# Shaping a helical minibinder against a Pasteurellaceae tape measure protein

A surface rich in leucine, isoleucine and phenylalanine asks a binder to cover greasy side chains closely while also accommodating the serines, threonines and charged residues scattered among them. This is the problem posed by our target, a largely helical sequence from a tape measure protein of the Pasteurellaceae, possibly a single domain of it. None of the binders here has been made or assayed: every structure and every effect on binding is a computed prediction.

Target sequence: LTFTETINKAMAVGGVKPQEQASALLQLSQALGSGKLQGDEFRSISEAAPIILDTLSEYMGKSRDEVRKLASEGKLTADLLFNAFNGSSAKITEKFNQMPLTFGGAMQQLQNATLKFIGDLD

Starting binder, 84 residues: SSEEELEEIEELIEKLEEEMAEIKELTDQVMELLVEEAEEAGDEDMLELAQEIMQIQMVIEAILEYKFRQKVEELEEAIEELEN

Predicted starting complex, target first:
């Protein structure tokens, strides 16, 4: 599945503002790919997808306004974003103790592949 | 030697391409299982958790794709320097 198909599947399951959040996550992917993640693009993306500010705020121990300021200063690096979201993923995945064994196995394989990739980047 | 350095860089690019492709496949598998769980959830807490994981994993994949492209660009510049 492409990133776009993944977002469409997320919208199919419903939830709070799934269409706006999916669109913002697509914009995030495009901004990261173009090297333009700061200023007006970050503000627009974070307003449409609160999970971005909430995740960064929790990870950094800073208020949402402080995170917005760091974004405007160009200080939100890809490494920072990865560490914040990967850590949040691990915490939430632990809450899925009741998930089928196939999910736990697939998630473990994804986490293993992610760590290998990050290590091979260095 | 310059020839050995070029081979090492090309092998790294190929390895990173394969790893990124595997991550995309595994992400798709995880998303399919999450969609299935969210559709079957009779528990609103489990639905919210599934949706949250889906959003987080989409952000992670976007970040990894970015890191992949940055590294490949860096390696391609190194190839150009060795060839000139």
């Amino acid at each position: 599945l492409t990133f776009t198909e993944t977002i469409n599947k997320a919208m199919a399951v419903g939830g709070v503002k799934p269409q706006e959040q999916a669109s913002a996550l697509l914009q995030l992917s495009q901004a990261l790919g173009s090297g333009k993640l700061q200023g007006d693009e970050f503000r627009s993306i974070s307003e449409a997808a609160p999970i971005i500010l909430d995740t960064l705020s929790e990870y950094m121990g800073k208020s949402r306004d402080e995170v917005r300021k760091l974004a405007s200063e160009g200080k939100l690096t890809a490494d920072l974003l990865f560490n914040a979201f990967n850590g949040s993923s691990a915490k939430i995945t632990e809450k899925f103790n009741q998930m089928p064994l196939t999910f736990g196995g697939a998630m473990q394989q994804l986490q293993n592949a992610t760590l290998k990739f990050i290590g091979d980047l260095d | 030697s310059s020839e050995e350095e070029l081979e090492e860089i090309e092998e790294l690019i190929e390895k990173l391409e394969e790893e990124m492709a595997e991550i995309k496949e595994l992400t798709d598998q995880v998303m399919e299982l999450l969609v299935e769980e969210a559709e079957e959830a009779g528990d609103e807490d489990m639905l919210e958790l599934a949706q949250e994981i889906m959003q987080i994993q989409m952000v992670i994949e976007a970040i990894l794709e970015y890191k992949f492209r940055q590294k490949v660009e860096e390696l391609e510049e190194a190839i150009e320097e060795l060839e000139n």

The binder meets the target with two helices. Helix 1 runs along the target's C-terminal helix, from Phe103 to Leu121, and also reaches its N-terminal region. Helix 2 lies against target residues that include Leu25, Phe82, Phe85 and Phe96. Each candidate is made from the best design so far, called the current lead, and is compared with it. All changes are in the binder.

## The middle of helix 2

The first candidate carries I60L, and predicted binding is unchanged. Binder Ile60 rests against the target's Phe82 and Phe85. Leucine, the same size but branched farther from the backbone, keeps Phe85 and trades Phe82 for Ser89. This aromatic patch appears to accept either shape, and the starting design remains the current lead.

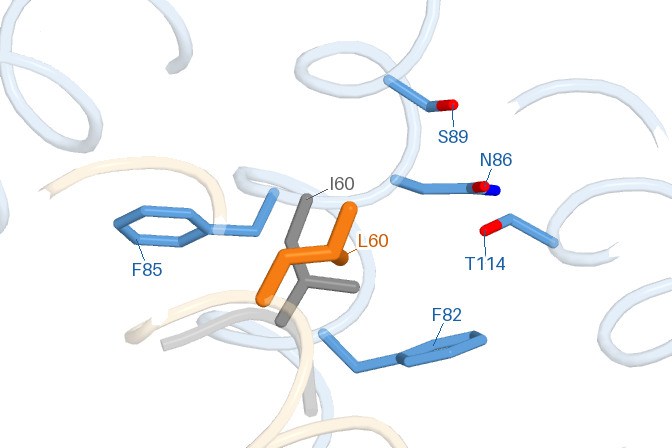
The I60L change near target Phe82, Phe85 and Ser89, with the old side chain in gray, the new one in orange and target residues in blue. Only one of the repeated predictions is pictured each time, with dashes for its possible hydrogen bonds; the text counts only contacts that most of the models share.

With E52L, the modelled interaction is about as strong as before. Binder Glu52 only grazes the target's Ile51 and Ile92, whereas leucine settles against both. That is a sensible hydrophobic match, but a salt bridge between binder Glu32 and target Lys9 disappears, and there is no net gain to carry forward.

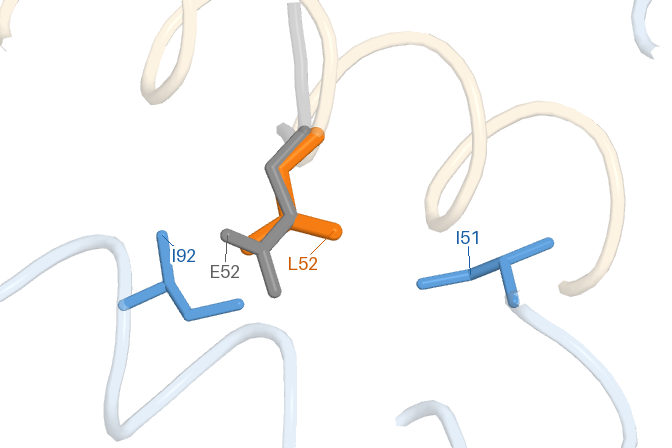
The E52L change beside target Ile51 and Ile92.

V59I is predicted to be harmless, though no help. Binder Val59 already sits among target Leu25, Leu28 and Phe85, and the extra carbon of isoleucine extends its reach to target Ile52. The pocket seems to have room for the larger residue without needing it, so valine stays.

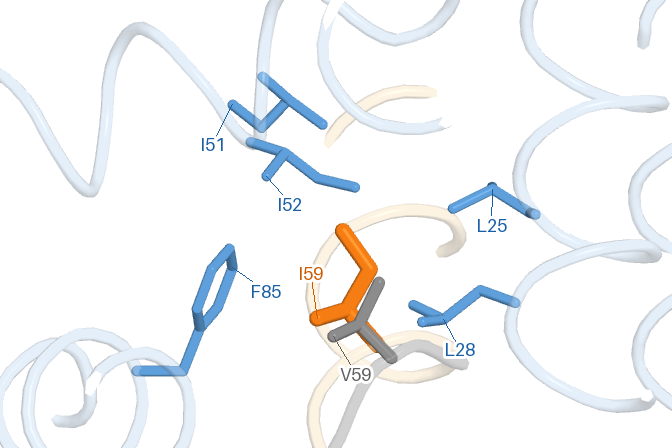
The V59I change among target Leu25, Leu28, Ile52 and Phe85.

## Around target Val13 and Phe103

The next candidate combines V35I, A38T and F68V, which together leave predicted binding where it was. Binder Ile35 touches target Lys9 and Val13, just as valine did. Binder Thr38 gives up alanine's contact with Val13 and merely brushes target Phe96. Far along the interface, binder Val68 keeps the contact that phenylalanine made with target Phe117 and adds Leu121, while binder Lys71 loses its hydrogen bond to the Leu121 backbone. Small gains and losses could be cancelling, and none of the three changes is kept.

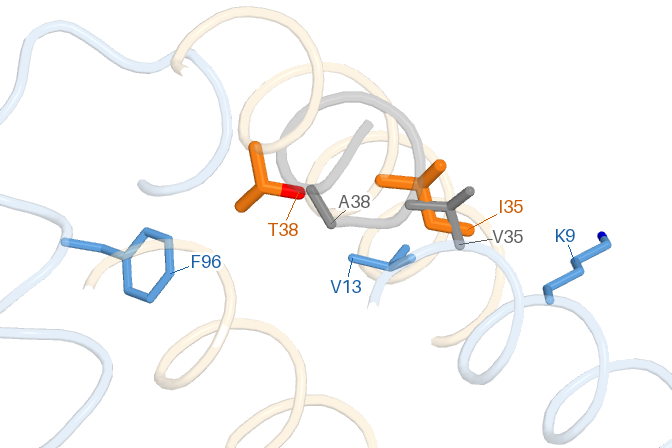
The V35I and A38T changes with target Lys9, Val13 and Phe96.

Trimming a side chain with L33A also makes no appreciable difference to the modelled interaction. Binder Leu33 leans on target Phe103, and alanine still reaches that ring. The outer atoms of the leucine therefore seem to contribute little. The current lead keeps Leu33.

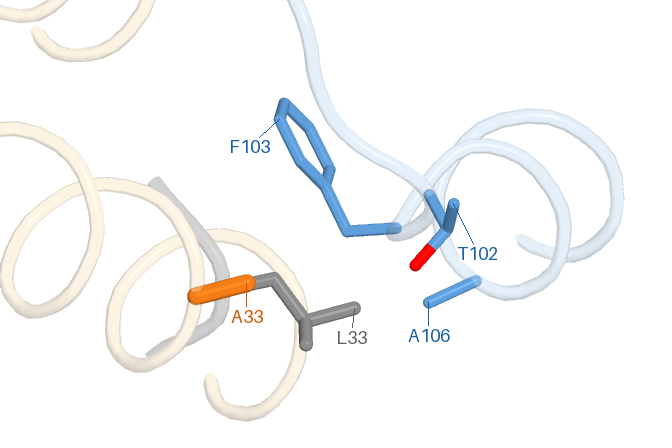
The L33A change next to target Thr102, Phe103 and Ala106.

For L47R, predicted binding is improved. Binder Leu47, in helix 2, makes only glancing contact with target Val13, and arginine finds no stable partner on the target at all. Elsewhere, binder Ile23 gains contact with target Thr114, while binder Gln55 and Gln57 lose theirs with target Leu25 and Met107. A charged residue is chemically reasonable at a position so little engaged, but these contacts do not explain the gain. This candidate becomes the current lead.

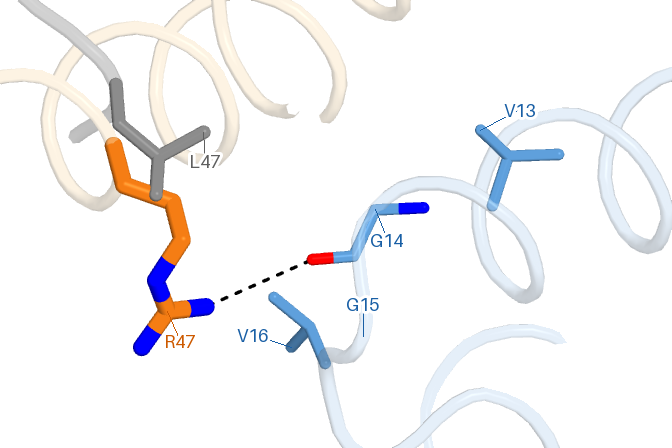
The L47R change near target Val13, Gly14, Gly15 and Val16.

## Side-chain size along helix 2

Y66G removes a side chain altogether, and the modelled interaction gets stronger. Binder Tyr66 lies against target Leu32 and Ala78; glycine makes only faint contact with Ser29, Leu32 and Gly33. Nearby, binder Ala62 now meets target Leu25 and binder Glu65 meets target Ser29, although binder Val59 loses target Leu28.

Glycine usually costs a helix some stability and offers almost nothing to pack against. One plausible inference is that the bulky ring was holding this stretch of helix 2 away from the target, and that removing it allows a better seating. The current lead now carries Arg47 and Gly66.

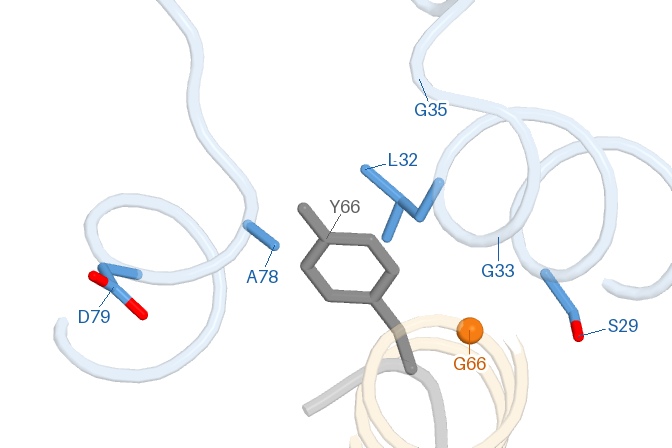
The Y66G change with target Ser29, Leu32, Gly33 and Ala78.

After I53F, predicted binding is essentially the same. Binder Ile53 contacts target Ile92 and Phe96, and phenylalanine keeps both while spreading to Ser89 and Met107. Meanwhile binder Gln57 loses Met107, so the ring may partly be taking over a neighbor's role. The change is not adopted.

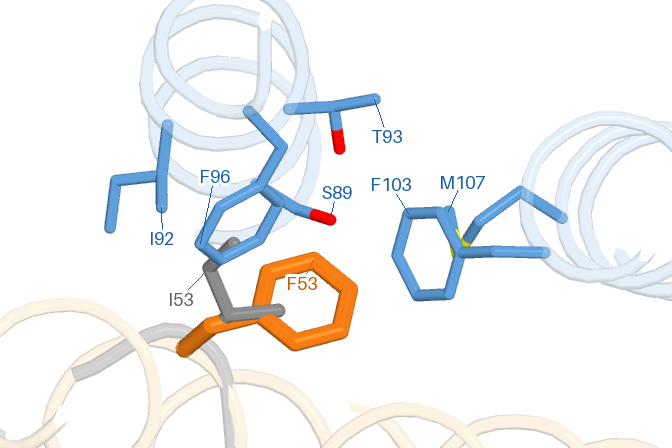
The I53F change among target Ser89, Ile92, Phe96 and Met107.

A flexible alternative at the same position, I53M, is likewise predicted to be neither helpful nor harmful. Methionine retains target Ile92 and Phe96 and adds Ser89 and Thr93, while binder Gln57 again loses target Met107. Branched, aromatic and unbranched hydrophobic residues thus fare alike here, suggesting that more nonpolar contact is not what this position lacks. Ile53 stays in the current lead.

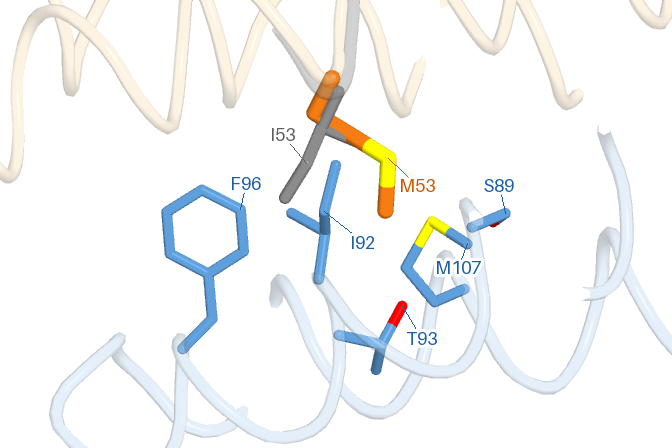
The I53M change with target Ser89, Ile92, Thr93 and Phe96.

A62W is predicted to destabilize the complex severely. Binder Ala62 fits against target Leu25 with only a methyl group. Tryptophan touches target Phe3, Ile7, Leu25, Leu26 and Ser29, but binder Glu65 loses Ser29 and binder Gln57 loses target Met107. The likely reading is that the indole is too large for a place where the helices approach closely, and disturbs the fit around it. Touching more residues is not the same as fitting better, and alanine is retained.

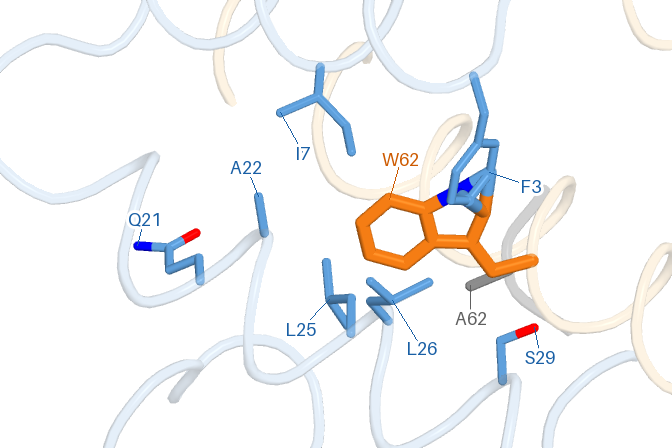
The A62W change amid target Phe3, Ile7, Leu25, Leu26 and Ser29.

## Polar side chains at the rim

Removing a charge with E37Q leaves predicted binding unchanged. Binder Glu37 lies against target Met99, whereas glutamine only skims Phe96 and Pro100. Binder Gln51 also gains a hydrogen bond to the backbone of target Val13. The glutamate has no salt bridge to lose, which may be why an amide serves equally well. The current lead is unaltered.

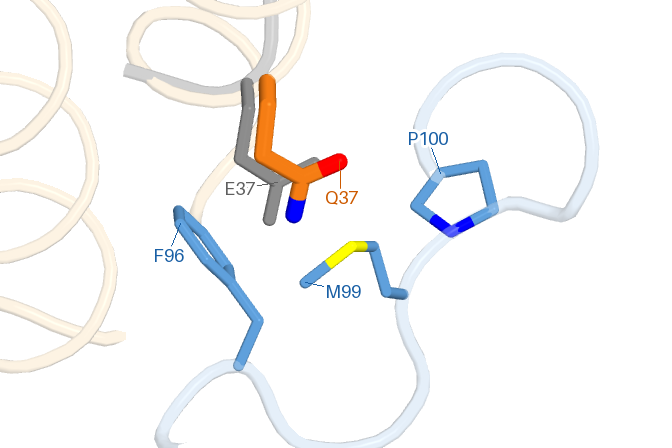
The E37Q change near target Phe96, Met99 and Pro100.

D28S, too, has no clear effect on the modelled interaction. In the current lead, binder Asp28 forms a hydrogen bond with target Thr6; the shorter serine gives this up and touches target Phe3. A hydrogen bond at the edge of an interface competes with water and often adds little, which may be the case here. Asp28 remains.

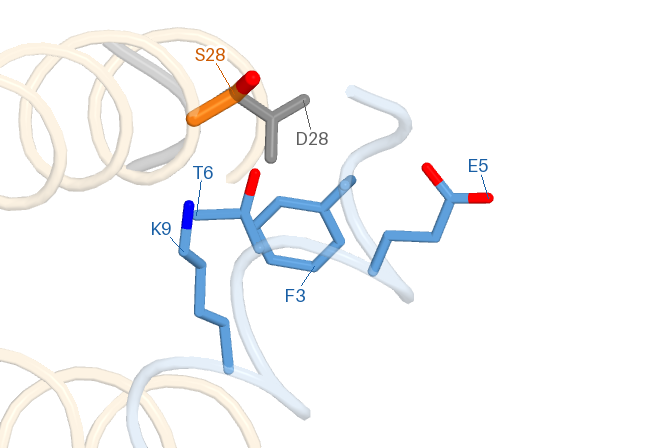
The D28S change with target Phe3, Thr6 and Lys9.

The candidate with E65A is predicted to bind about as well as the current lead. Binder Glu65 rests on target Ser29, which alanine scarcely reaches. Other contacts shift in both directions: binder Glu32 regains its salt bridge with target Lys9, for example, while binder Val59 loses target Leu25. The contact at position 65 appears dispensable, but removing it earns nothing, and glutamate is kept.

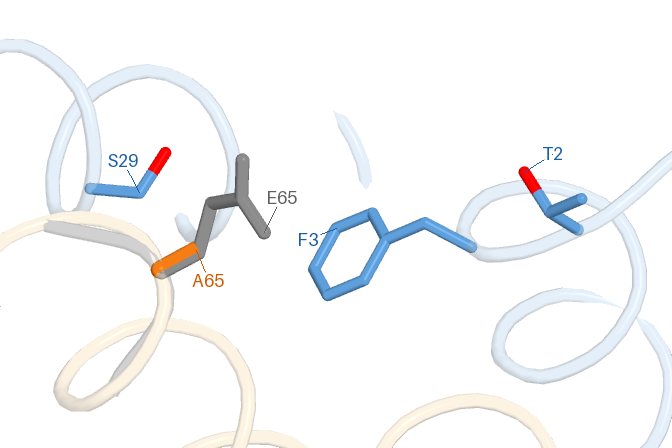
The E65A change beside target Thr2, Phe3 and Ser29.

## Facing target Ser89 and the C-terminal helix

E37Q, R47L and I53E are made together, and predicted binding is stronger. Binder Gln37 contacts target Met99, as glutamate did. Position 47 returns to leucine, with no lasting target contact before or after. Binder Glu53 leaves target Ile92, keeps Phe96, and now lies against Ser89 and Thr93, forming a hydrogen bond with Ser89. Binder Ile60 also recovers its contact with target Phe82.

Glutamate suits this mixed surface in principle, since its methylene groups can lie against a ring while its carboxylate accepts a hydrogen bond from a hydroxyl. That makes position 53 a tempting explanation, especially as E37Q alone was neutral and R47L undoes an earlier gain. However, I53E is never tried alone, so the credit belongs to the combination. All three changes enter the current lead, alongside Gly66.

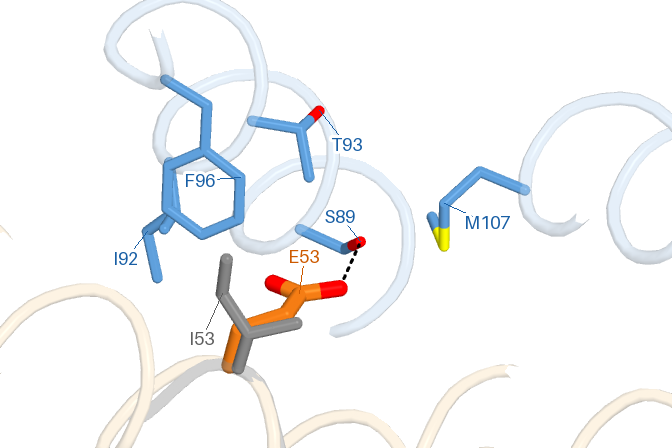
The I53E change with target Ser89, Ile92, Thr93 and Phe96.

Tried again in this new setting, I60L still leaves predicted binding unchanged. Leucine keeps both of isoleucine's partners, target Phe82 and Phe85, and adds Asn86. The same outcome in two backgrounds supports the view that either aliphatic shape is adequate. Ile60 is retained.

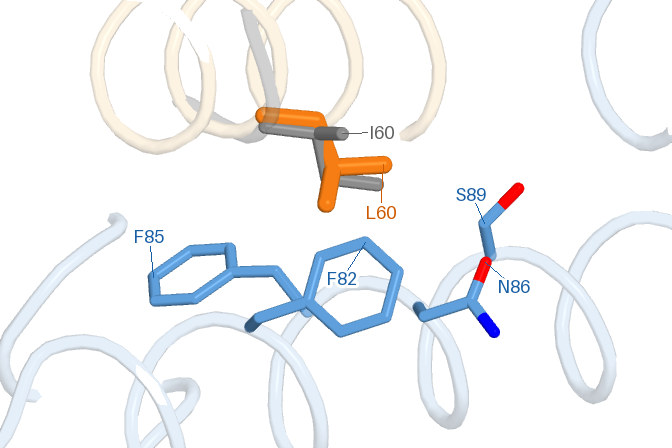
The I60L change against target Phe82, Phe85 and Asn86.

With L16I, E19S and E53F combined, the modelled interaction gets much weaker. Binder Ile16 preserves leucine's contacts with target Phe117, Asp120 and Leu121. Binder Ser19 replaces glutamate's salt bridge to target Lys116 with a hydrogen bond and still touches Phe117, but no longer reaches the like-charged Asp120. Binder Phe53 contacts target Ile92, Phe96 and Met107 and forfeits the hydrogen bond to Ser89. In addition, binder Val30 loses target Leu110 and binder Ile60 loses target Phe82.

The loss of polar pairings on both helices may be responsible, but the blame cannot be assigned to one change. Phenylalanine at position 53 was, after all, as good as isoleucine in an earlier background. The current lead stands.

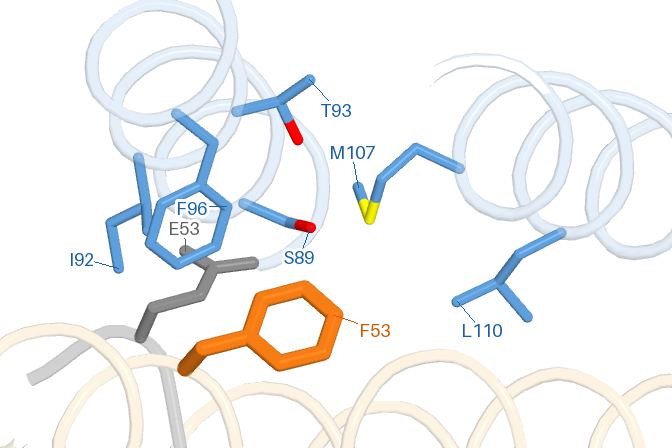
The E53F change with target Ser89, Ile92, Phe96 and Met107.

## What this target wants from a binder

The best design is the one produced by E37Q, R47L and I53E. Because position 47 has returned to leucine, it differs from the start only by E37Q, I53E and Y66G. Its predicted binding is much stronger than that of the starting design, and its interface is modelled with confidence.

Final binder: SSEEELEEIEELIEKLEEEMAEIKELTDQVMELLVEQAEEAGDEDMLELAQEEMQIQMVIEAILEGKFRQKVEELEEAIEELEN

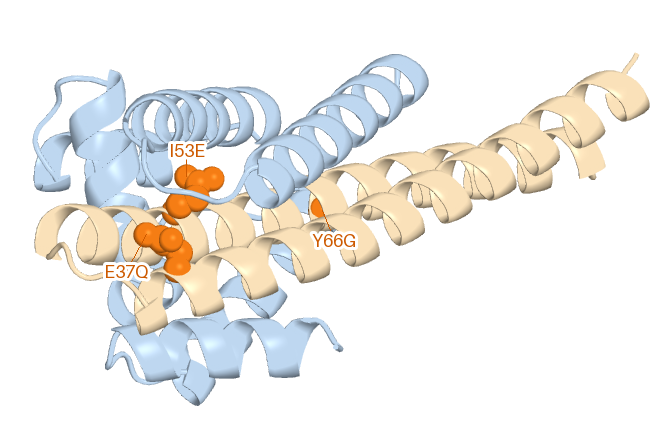
The whole final complex, with the target in pale blue, the binder in pale orange and the side chains that differ from the start as orange spheres.

The predictions favor a hydrophobic stripe on each binder helix. On helix 1, Leu16, Ile23, Leu26, Val30 and Leu34 cover the target from Leu121 back to Phe96. On helix 2, Ile56, Val59, Ile60 and Ile63 gather around target Phe85, and Leu64 bridges target Phe82 and Phe117. Many of these positions are never varied, so their importance is inferred from their contacts. Similar aliphatic residues are interchangeable at 59 and 60.

Around this core, the favored design places polar groups opposite matching partners. Binder Glu53 and Gln57 form hydrogen bonds with target Ser89, and binder Lys15, Glu19 and Lys67 pair with target Asp120, Lys116 and Asp79, respectively. Binder positions 28, 33, 37 and 65 tolerate the smaller or uncharged residues tried.

Where helix 2 passes target Leu25 to Gly33, the predictions favor small residues: alanine over tryptophan at 62, and glycine over tyrosine at 66. They argue against bulk there, and against the combined change that removes Glu19 and Glu53 along with Leu16. They give no reward for simply adding hydrophobic contact at 52 or 53.